Substitutions in a nanobody designed against a Paenibacillus terrigena monooxygenase

The target is an antibiotic biosynthesis monooxygenase from Paenibacillus terrigena, or possibly one domain of it. The site combines helical segments, their adjoining loops and a β-strand. All structures and binding effects described here are computed, and none has been measured.

Target sequence: MIVVTNTIQIRKGHGESIAERFQNPKGVHHMPGFISMELWLTQNLEECDEIKVNTTWENREAFDGWVKSDSFKQSHGDRNKAQAERSENTADGSEEGPIILGNKISMHTVLFTVDAEPVKA

Starting nanobody sequence: QVQLVESGGGSVQAGGSLRLSCAASGVTSRIKEMGWFRQAPGKQREFVAAIGVRDGVTYYADSVKGRFTITRDNAKNTMYLQMDSLKPEDTAVYYCNALVRVSKYRLRQYWGQGTQVTVSS

The two are predicted to dock like this:
């Protein structure tokens, strides 16, 4: 079981609006070997906003299958459009520039999990 | 808490048609998407089609585009899959799926028990 984390740095003040684009998964949850997705909004940052898009997969092959899929291409087409978006120009010292500042992918092997009490589905 | 019950499976000749139904019960007001997956013996479960509950947007796997049509009756909380021009490779157990918001922070997938579709050449 692996977790893939995409850490996205966002111009300060825009983290929540960018996060709204991930509120509903767009096909990743259809992929074989998909387990879960979590979207995290990082707290207590001073210079930028940050979200982390975490996807959990049965194995590396399942994740690689998604990267090659049409679902992945469609999702990243929409993100590429969002990445091209620019902040509004303001006369009052606000910086002009792209809203998405960059991203970094990290991959994690899940060694074990401890659950609290089972939740009945 | 959502329960899903499939019906409408059976055997047909190649080129024939079937209509699958999936009735949802329980906390159905929080269903965001409903869909169909299928699993042939010895193969991974694969995505077939999905429909968004609020927006009515449909998604199809390439292997079924133009042959299968997904619809939903909101009043009955029932989803349908019309399967036309059936091929032997469509033979599988078909599973109903629902994406449900179970809390402010969590979407969960629910699965039916499956219904067999067999297409003879």
């Amino acid at each position: 079981m692996i977790v893939v984390t995409n850490t996205i740095q966002i111009r300060k003040g825009h983290g929540e609006s960018i996060a709204e684009r991930f509120q509903n998964p767009k096909g990743v949850h259809h992929m074989p070997g998909f387990i879960s997705m979590e979207l995290w909004l990082t707290q207590n940052l001073e210079e930028c906003d940050e979200i982390k898009v975490n996807t959990t997969w049965e194995n590396r092959e399942a994740f690689d299958g998604w990267v090659k899929s049409d679902s992945f291409k469609q999702s990243h087409g929409d993100r590429n459009k969002a990445q091209a978006e620019r902040s509004e120009n303001t006369a009052d010292g606000s910086e002009e520039g792209p809203i998405i500042l960059g991203n970094k992918i990290s991959m994690h092997t899940v060694l074990f999990t401890v659950d609290a009490e089972p939740v009945k589905a | 808490q959502v329960q899903l019950v499939e019906s409408g499976g059976g055997s047909v000749q190649a080129g024939g048609s079937l209509r699958l139904s999936c009735a949802a019960s329980g906390v159905t007001s929080r269903i965001k998407e409903m869909g169909w997956f299928r699993q042939a013996p010895g193969k991974q479960r694969e995505f077939v089609a999905a429909i968004g509950v609020r927006d009515g947007v449909t998604y199809y796997a390439d292997s079924v585009k133009g042959r299968f049509t997904i619809t939903r009756d909101n009043a009955k909380n029932t989803m349908y899959l019309q399967m036309d021009s059936l091929k032997p490779e469509d033979t599988a157990v078909y599973y109903c799926n629902a994406l449900v918001r179970v809390s402010k922070y969590r979407l969960r997938q629910y699965w039916g028990q499956g219904t067999q579709v067999t297409v003879s050449s």

Numbering is sequential along each chain rather than following an antibody scheme, and every substitution is in the binder. Initially, E33 in CDR1 hydrogen-bonds to target H29 and H30, and framework F37 and F47 rest against H30. In CDR3, L99 contacts target P25 and H29, and Q109 contacts H29. This design is the first running best.

(1) L107I alters a CDR3 leucine that grazes target Q23, N24 and P25. Predicted affinity decreases, and the starting design stays. No reliable pose emerges, so contacts cannot explain the loss, although branching nearer the backbone may constrain the loop.

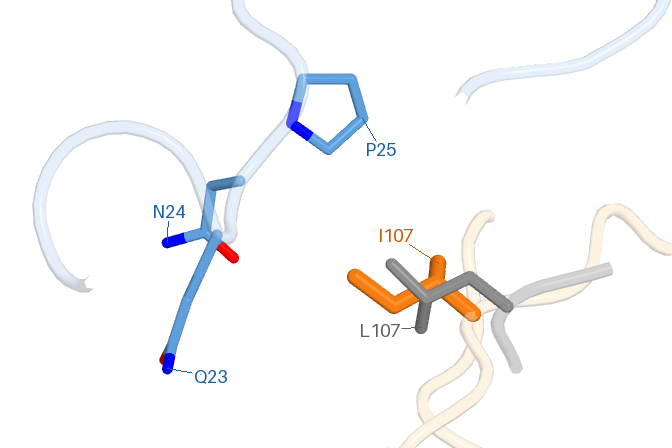
L107I beside target Q23, N24 and P25, with the old side chain gray, the new one orange and target residues blue. These views use one predicted model apiece and draw its polar contacts as dashes; the text counts only contacts that most of the models share.

(2) V57T adds a hydroxyl to a CDR2 position with no persistent target contact. Predicted binding is essentially unchanged, and the substitution is not kept. Threonine also stays clear of the target, which probably explains its neutrality, though binder L107 now rests against target P25.

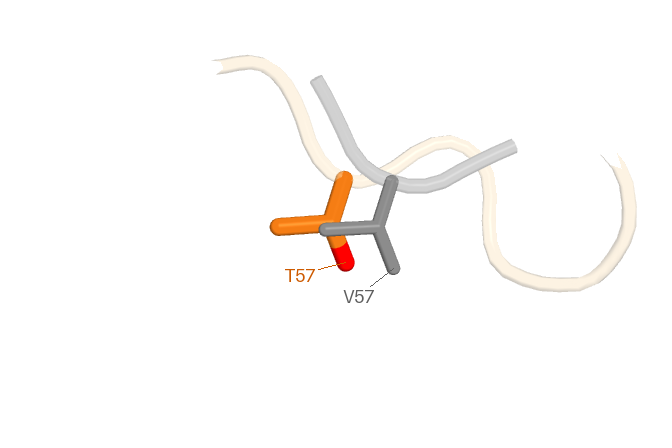
V57T, with no target residue near enough to draw.

(3) A50L/L107M changes a CDR2 alanine lightly touching target H30 and the leucine near target Q23, N24 and P25. The pair is predicted to weaken binding greatly and is dropped. The complex cannot be placed with confidence. A leucine might crowd H30, but the two effects cannot be separated.

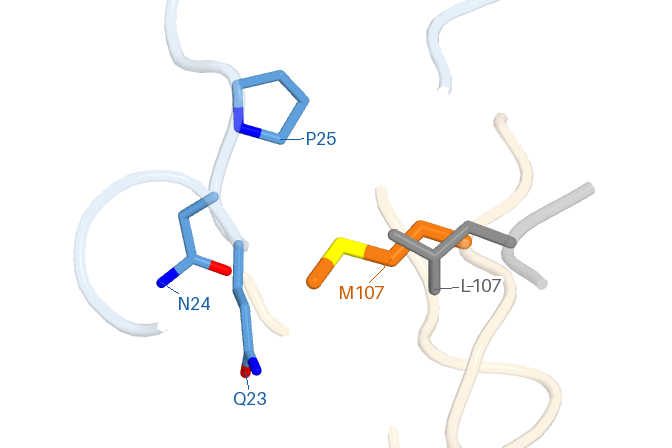
L107M near target Q23, N24 and P25.

(4) R108E reverses the charge of a CDR3 residue that makes no consistent contact. Predicted affinity increases, and this variant becomes the running best. E108 has no stable partner either, but binder Y59 now meets target K26, and binder R101 hydrogen-bonds to the backbone of target Q23. The benefit seems indirect, perhaps arising from altered charge balance in an arginine-rich loop.

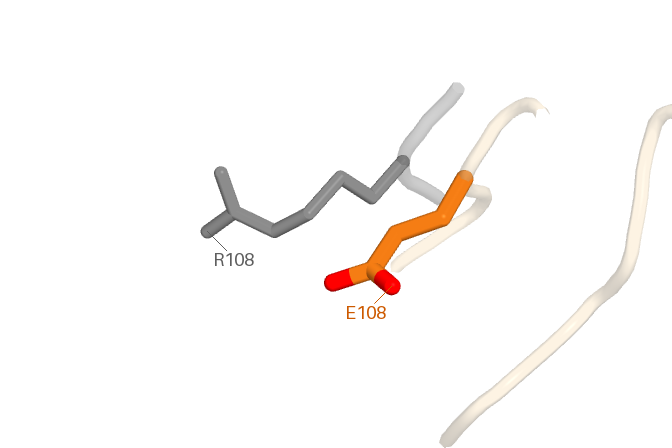
R108E, with no target residue within drawing range.

(5) R101Y/Q109M replaces two CDR3 residues: R101 hydrogen-bonds to target N24 and the Q23 backbone, while Q109 by now only brushes target H29. Predicted binding is stronger, and both substitutions are carried forward. In a shifted pose, Y101 skims Q23 and N24, whereas M109 lies against target H29 and F34 and forms a backbone hydrogen bond with I35. Binder K32, Q44 and A50 gain contacts with target N24, P32 and H30, respectively. The Y59 contact with target K26 disappears, as do a salt bridge and a like-charge approach to target D70. Methionine plausibly suits the aromatic surface, but neither substitution is tested alone.

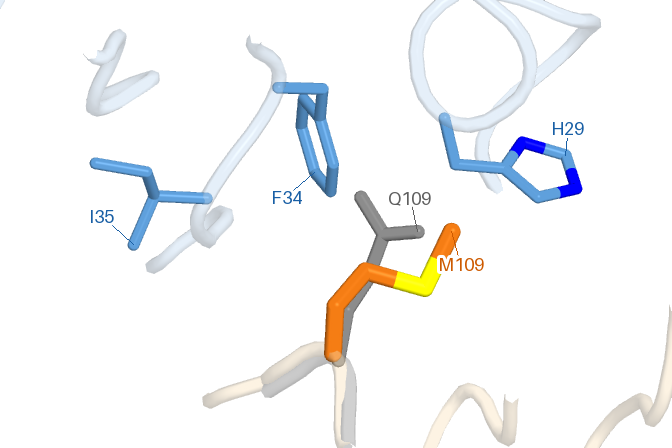
Q109M with target H29, F34 and I35, the old binder superposed on the new pose.

(6) L107I is tried on the new running best, where L107 contacts target P25 and pairs with the backbone of M37. The substitution is predicted to weaken binding and is not retained. Isoleucine preserves both interactions and adds packing with target F34 and M37, but binder E108 loses target S36 and binder M109 loses H29. Its β-branched shape may gain local contact by displacing its neighbours.

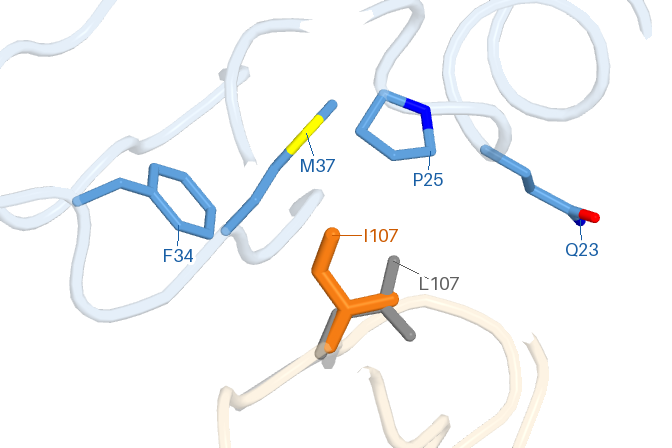
L107I among target Q23, P25, F34 and M37.

(7) Y105M/R106N changes adjacent CDR3 residues. Y105 contacts target Q23 and L39 and hydrogen-bonds to L39 backbone to backbone, and R106 forms a salt bridge with target E38. Predicted affinity decreases sharply, leaving the running best unchanged. No dependable pose is found. Losing the aromatic ring, the positive charge or both could be responsible.

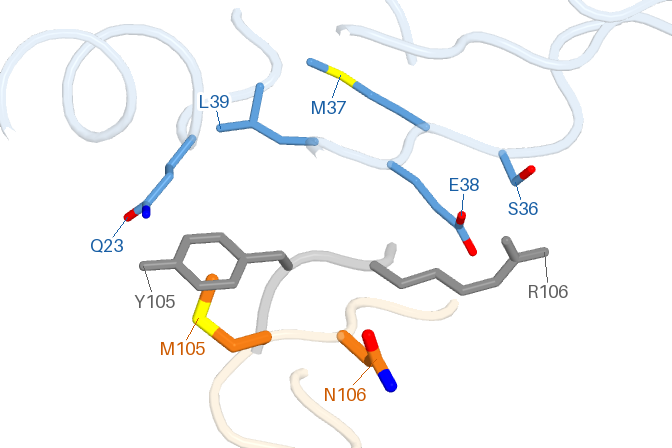
Y105M/R106N beside target Q23, S36, M37, E38 and L39.

(8) Y105W enlarges the ring that sits against target Q23 and L39. Predicted affinity increases, making this the running best. Tryptophan keeps those contacts and the backbone bond, and also reaches target A19 and E20. The broader indole probably covers more of the surface between helix and strand.

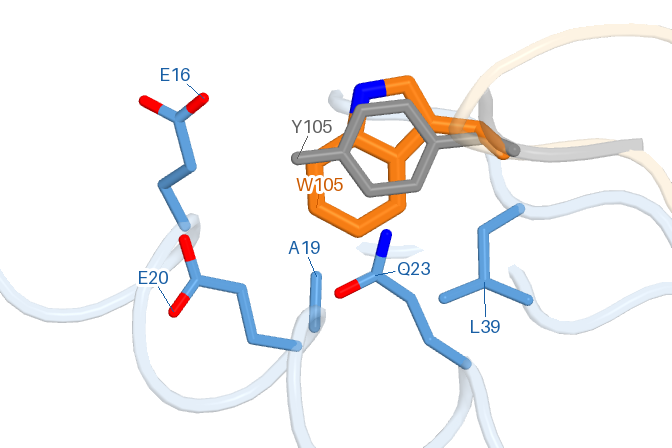
Y105W with target E16, A19, E20, Q23 and L39.

(9) K32N/W105Y shortens a CDR1 lysine that hydrogen-bonds to target N24 and restores tyrosine where tryptophan spans target A19, E20, Q23 and L39. Predicted binding is much weaker, and neither is kept. N32 scarcely reaches N24, and Y105 retains only A19 and L39. Binder K104 loses its hydrogen bond with target Q23, and binder E33 shifts its packing from target H30 to H29. Variant 8 suggests that tyrosine accounts for some of the loss, and the shorter reach of asparagine may add to it.

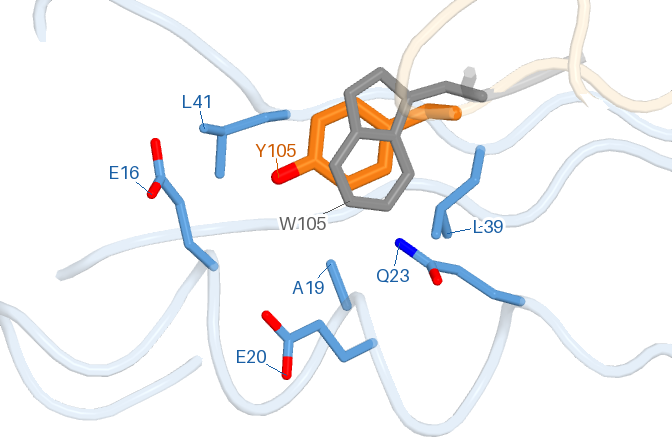
W105Y with target E16, A19, E20, Q23, L39 and L41.

(10) W105S/M109Y replaces the same tryptophan and the methionine lying against target H29 and F34. The pair is predicted to weaken binding substantially and is discarded. The pose moves, with S105 making no lasting contact and Y109 only glancing off target H29 and H30. Both backbone bonds from these positions to the target strand vanish, and binder K32, E33 and F37 lose interactions too. Serine may be too small and tyrosine too rigid, but their shares are unresolved.

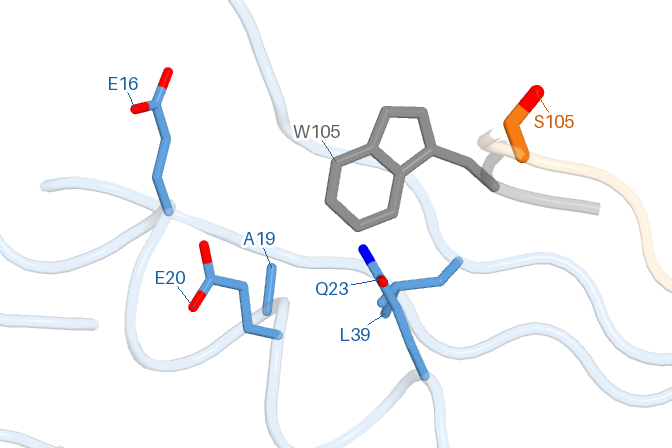
W105S near target E16, A19, E20, Q23 and L39.

(11) G26A/K32H alters a CDR1 glycine without regular target contact and the lysine bonded to target N24. Predicted affinity decreases markedly, so the running best stands. A26 remains uninvolved, and H32 touches N24 without the hydrogen bond. The binder repositions, gaining contacts with target K26, G27 and D70 while losing packing with H30 and P32. As in variant 9, the lost lysine bond is a plausible but unisolated cause.

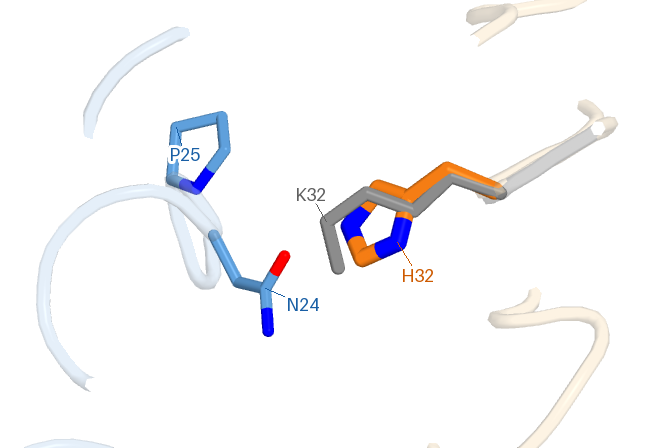
K32H beside target N24 and P25, the old binder superposed on the new pose.

(12) E33L puts a nonpolar side chain in place of the glutamate that hydrogen-bonds to target H29 and H30. Predicted binding is far weaker, and glutamate stays. The modelled placement is uncertain, but leucine's side chain cannot accept hydrogen bonds, which likely deprives both histidines of their partner.

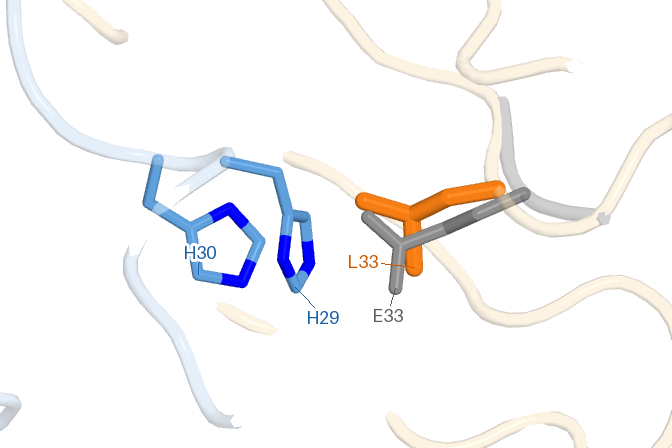
E33L next to target H29 and H30.

(13) W105Y/R106S shrinks the ring over target A19, E20, Q23 and L39 and removes the arginine paired with target E38. Predicted affinity decreases steeply, and the pair is set aside. No trustworthy pose results. Since tyrosine supported a pose in earlier designs, losing the salt bridge probably contributes, although R106 is never changed alone.

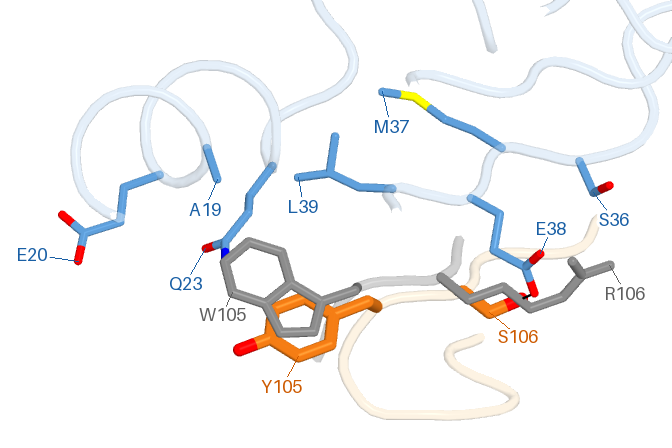
W105Y/R106S with target A19, E20, Q23, S36, M37, E38 and L39.

(14) G26P/Y101F replaces the noncontacting CDR1 glycine and a tyrosine that now hydrogen-bonds to target N24. The pair is predicted to strengthen binding and becomes the running best. P26 stays off the target, F101 rests against target Q23, and binder E33 adds packing with target H29. Proline may stiffen CDR1, and phenylalanine may sit better without a hydroxyl to satisfy, but neither can be credited individually.

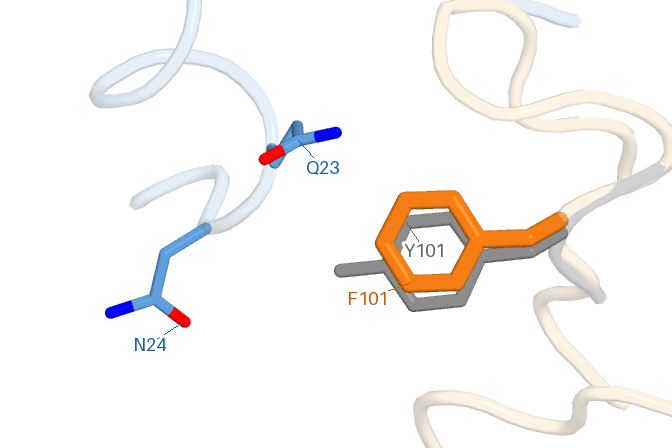
Y101F beside target Q23 and N24.

(15) L107Y enlarges the leucine that contacts target P25 and pairs with the M37 backbone. Predicted binding is much weaker, so leucine is retained. Tyrosine keeps both interactions and adds packing and a hydrogen bond with target Q23. However, binder K32 loses target N24, and binder E33 loses its packing with H29. The bulky ring seems to gain contacts at the expense of CDR1.

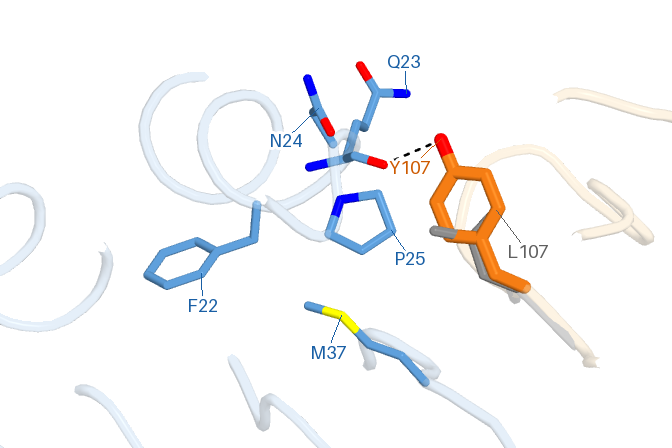
L107Y among target F22, Q23, N24, P25 and M37.

(16) F101I/L107Y combines that substitution at the leucine beside target P25 with replacement of the phenylalanine against target Q23. Predicted affinity decreases greatly, and the running best is unchanged. Y107 makes the same contacts as before, I101 makes no stable ones, and binder E33 and M109 lose packing with target H29. L107Y alone already causes a large predicted loss, so the effect of F101I is unclear.

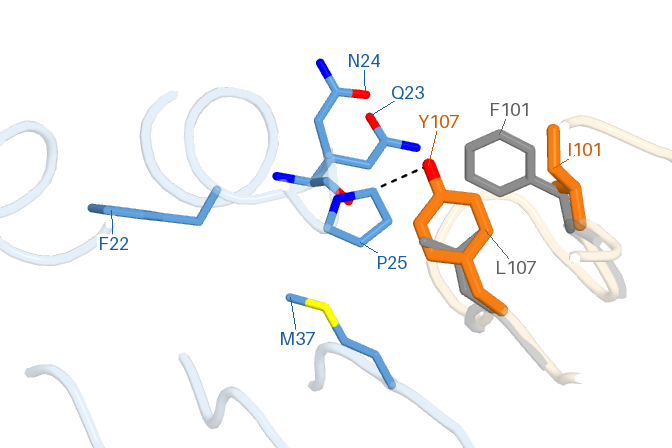
F101I/L107Y with target F22, Q23, N24, P25 and M37.

(17) E33M replaces the glutamate that both touches and hydrogen-bonds to target H29 and H30. It is predicted to weaken binding severely and is not adopted. No well-defined pose is obtained. Methionine has comparable reach but no carboxylate, so together with E33L this suggests that the histidines need a polar partner.

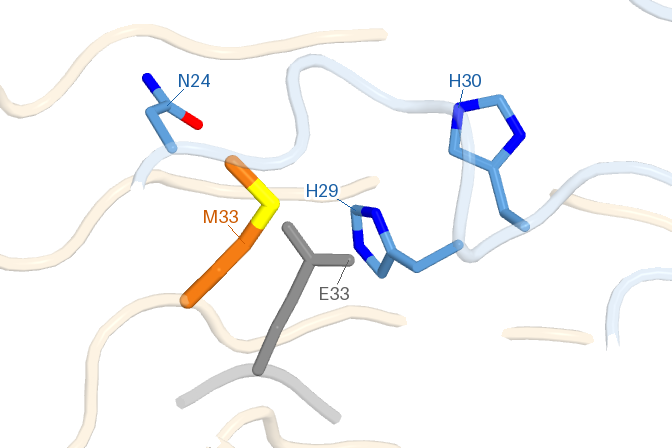
E33M near target N24, H29 and H30.

The best design overall is variant 14, which carries G26P/Y101F/Y105W/R108E/Q109M. Its predicted binding is much stronger than that of the starting design, and its interface is modelled with confidence.

Final nanobody sequence: QVQLVESGGGSVQAGGSLRLSCAASPVTSRIKEMGWFRQAPGKQREFVAAIGVRDGVTYYADSVKGRFTITRDNAKNTMYLQMDSLKPEDTAVYYCNALVFVSKWRLEMYWGQGTQVTVSS

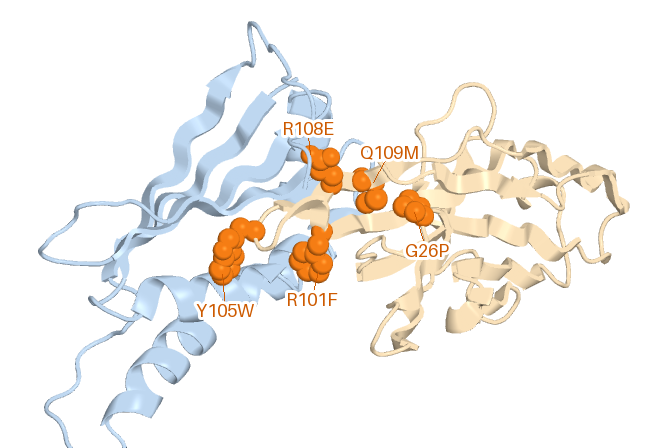
The final complex, with the target pale blue, the binder pale orange and side chains that differ from the start as orange spheres.

The predictions favor a binder that holds both the target's histidine pair and its strand. Target H29 and H30 are best served by a carboxylate at binder position 33, with F37, F47, A50, Y59 and L99 packed around them. Along the strand, binder positions 105, 107 and 109 form backbone hydrogen bonds with target L39, M37 and I35. Their favored side chains are a broad tryptophan reaching the helix, a leucine against target P25 and a flexible methionine against target H29 and F34. Evidence from paired substitutions also supports M109, K32 for target N24, R106 for target E38 and F101 for target Q23, without isolating any of them. P26 and E108 accompany predicted gains without lasting contacts of their own.

The predictions disfavor nonpolar residues at binder position 33, smaller side chains at 105, and isoleucine or tyrosine at 107, where added local contacts come with losses elsewhere in the interface.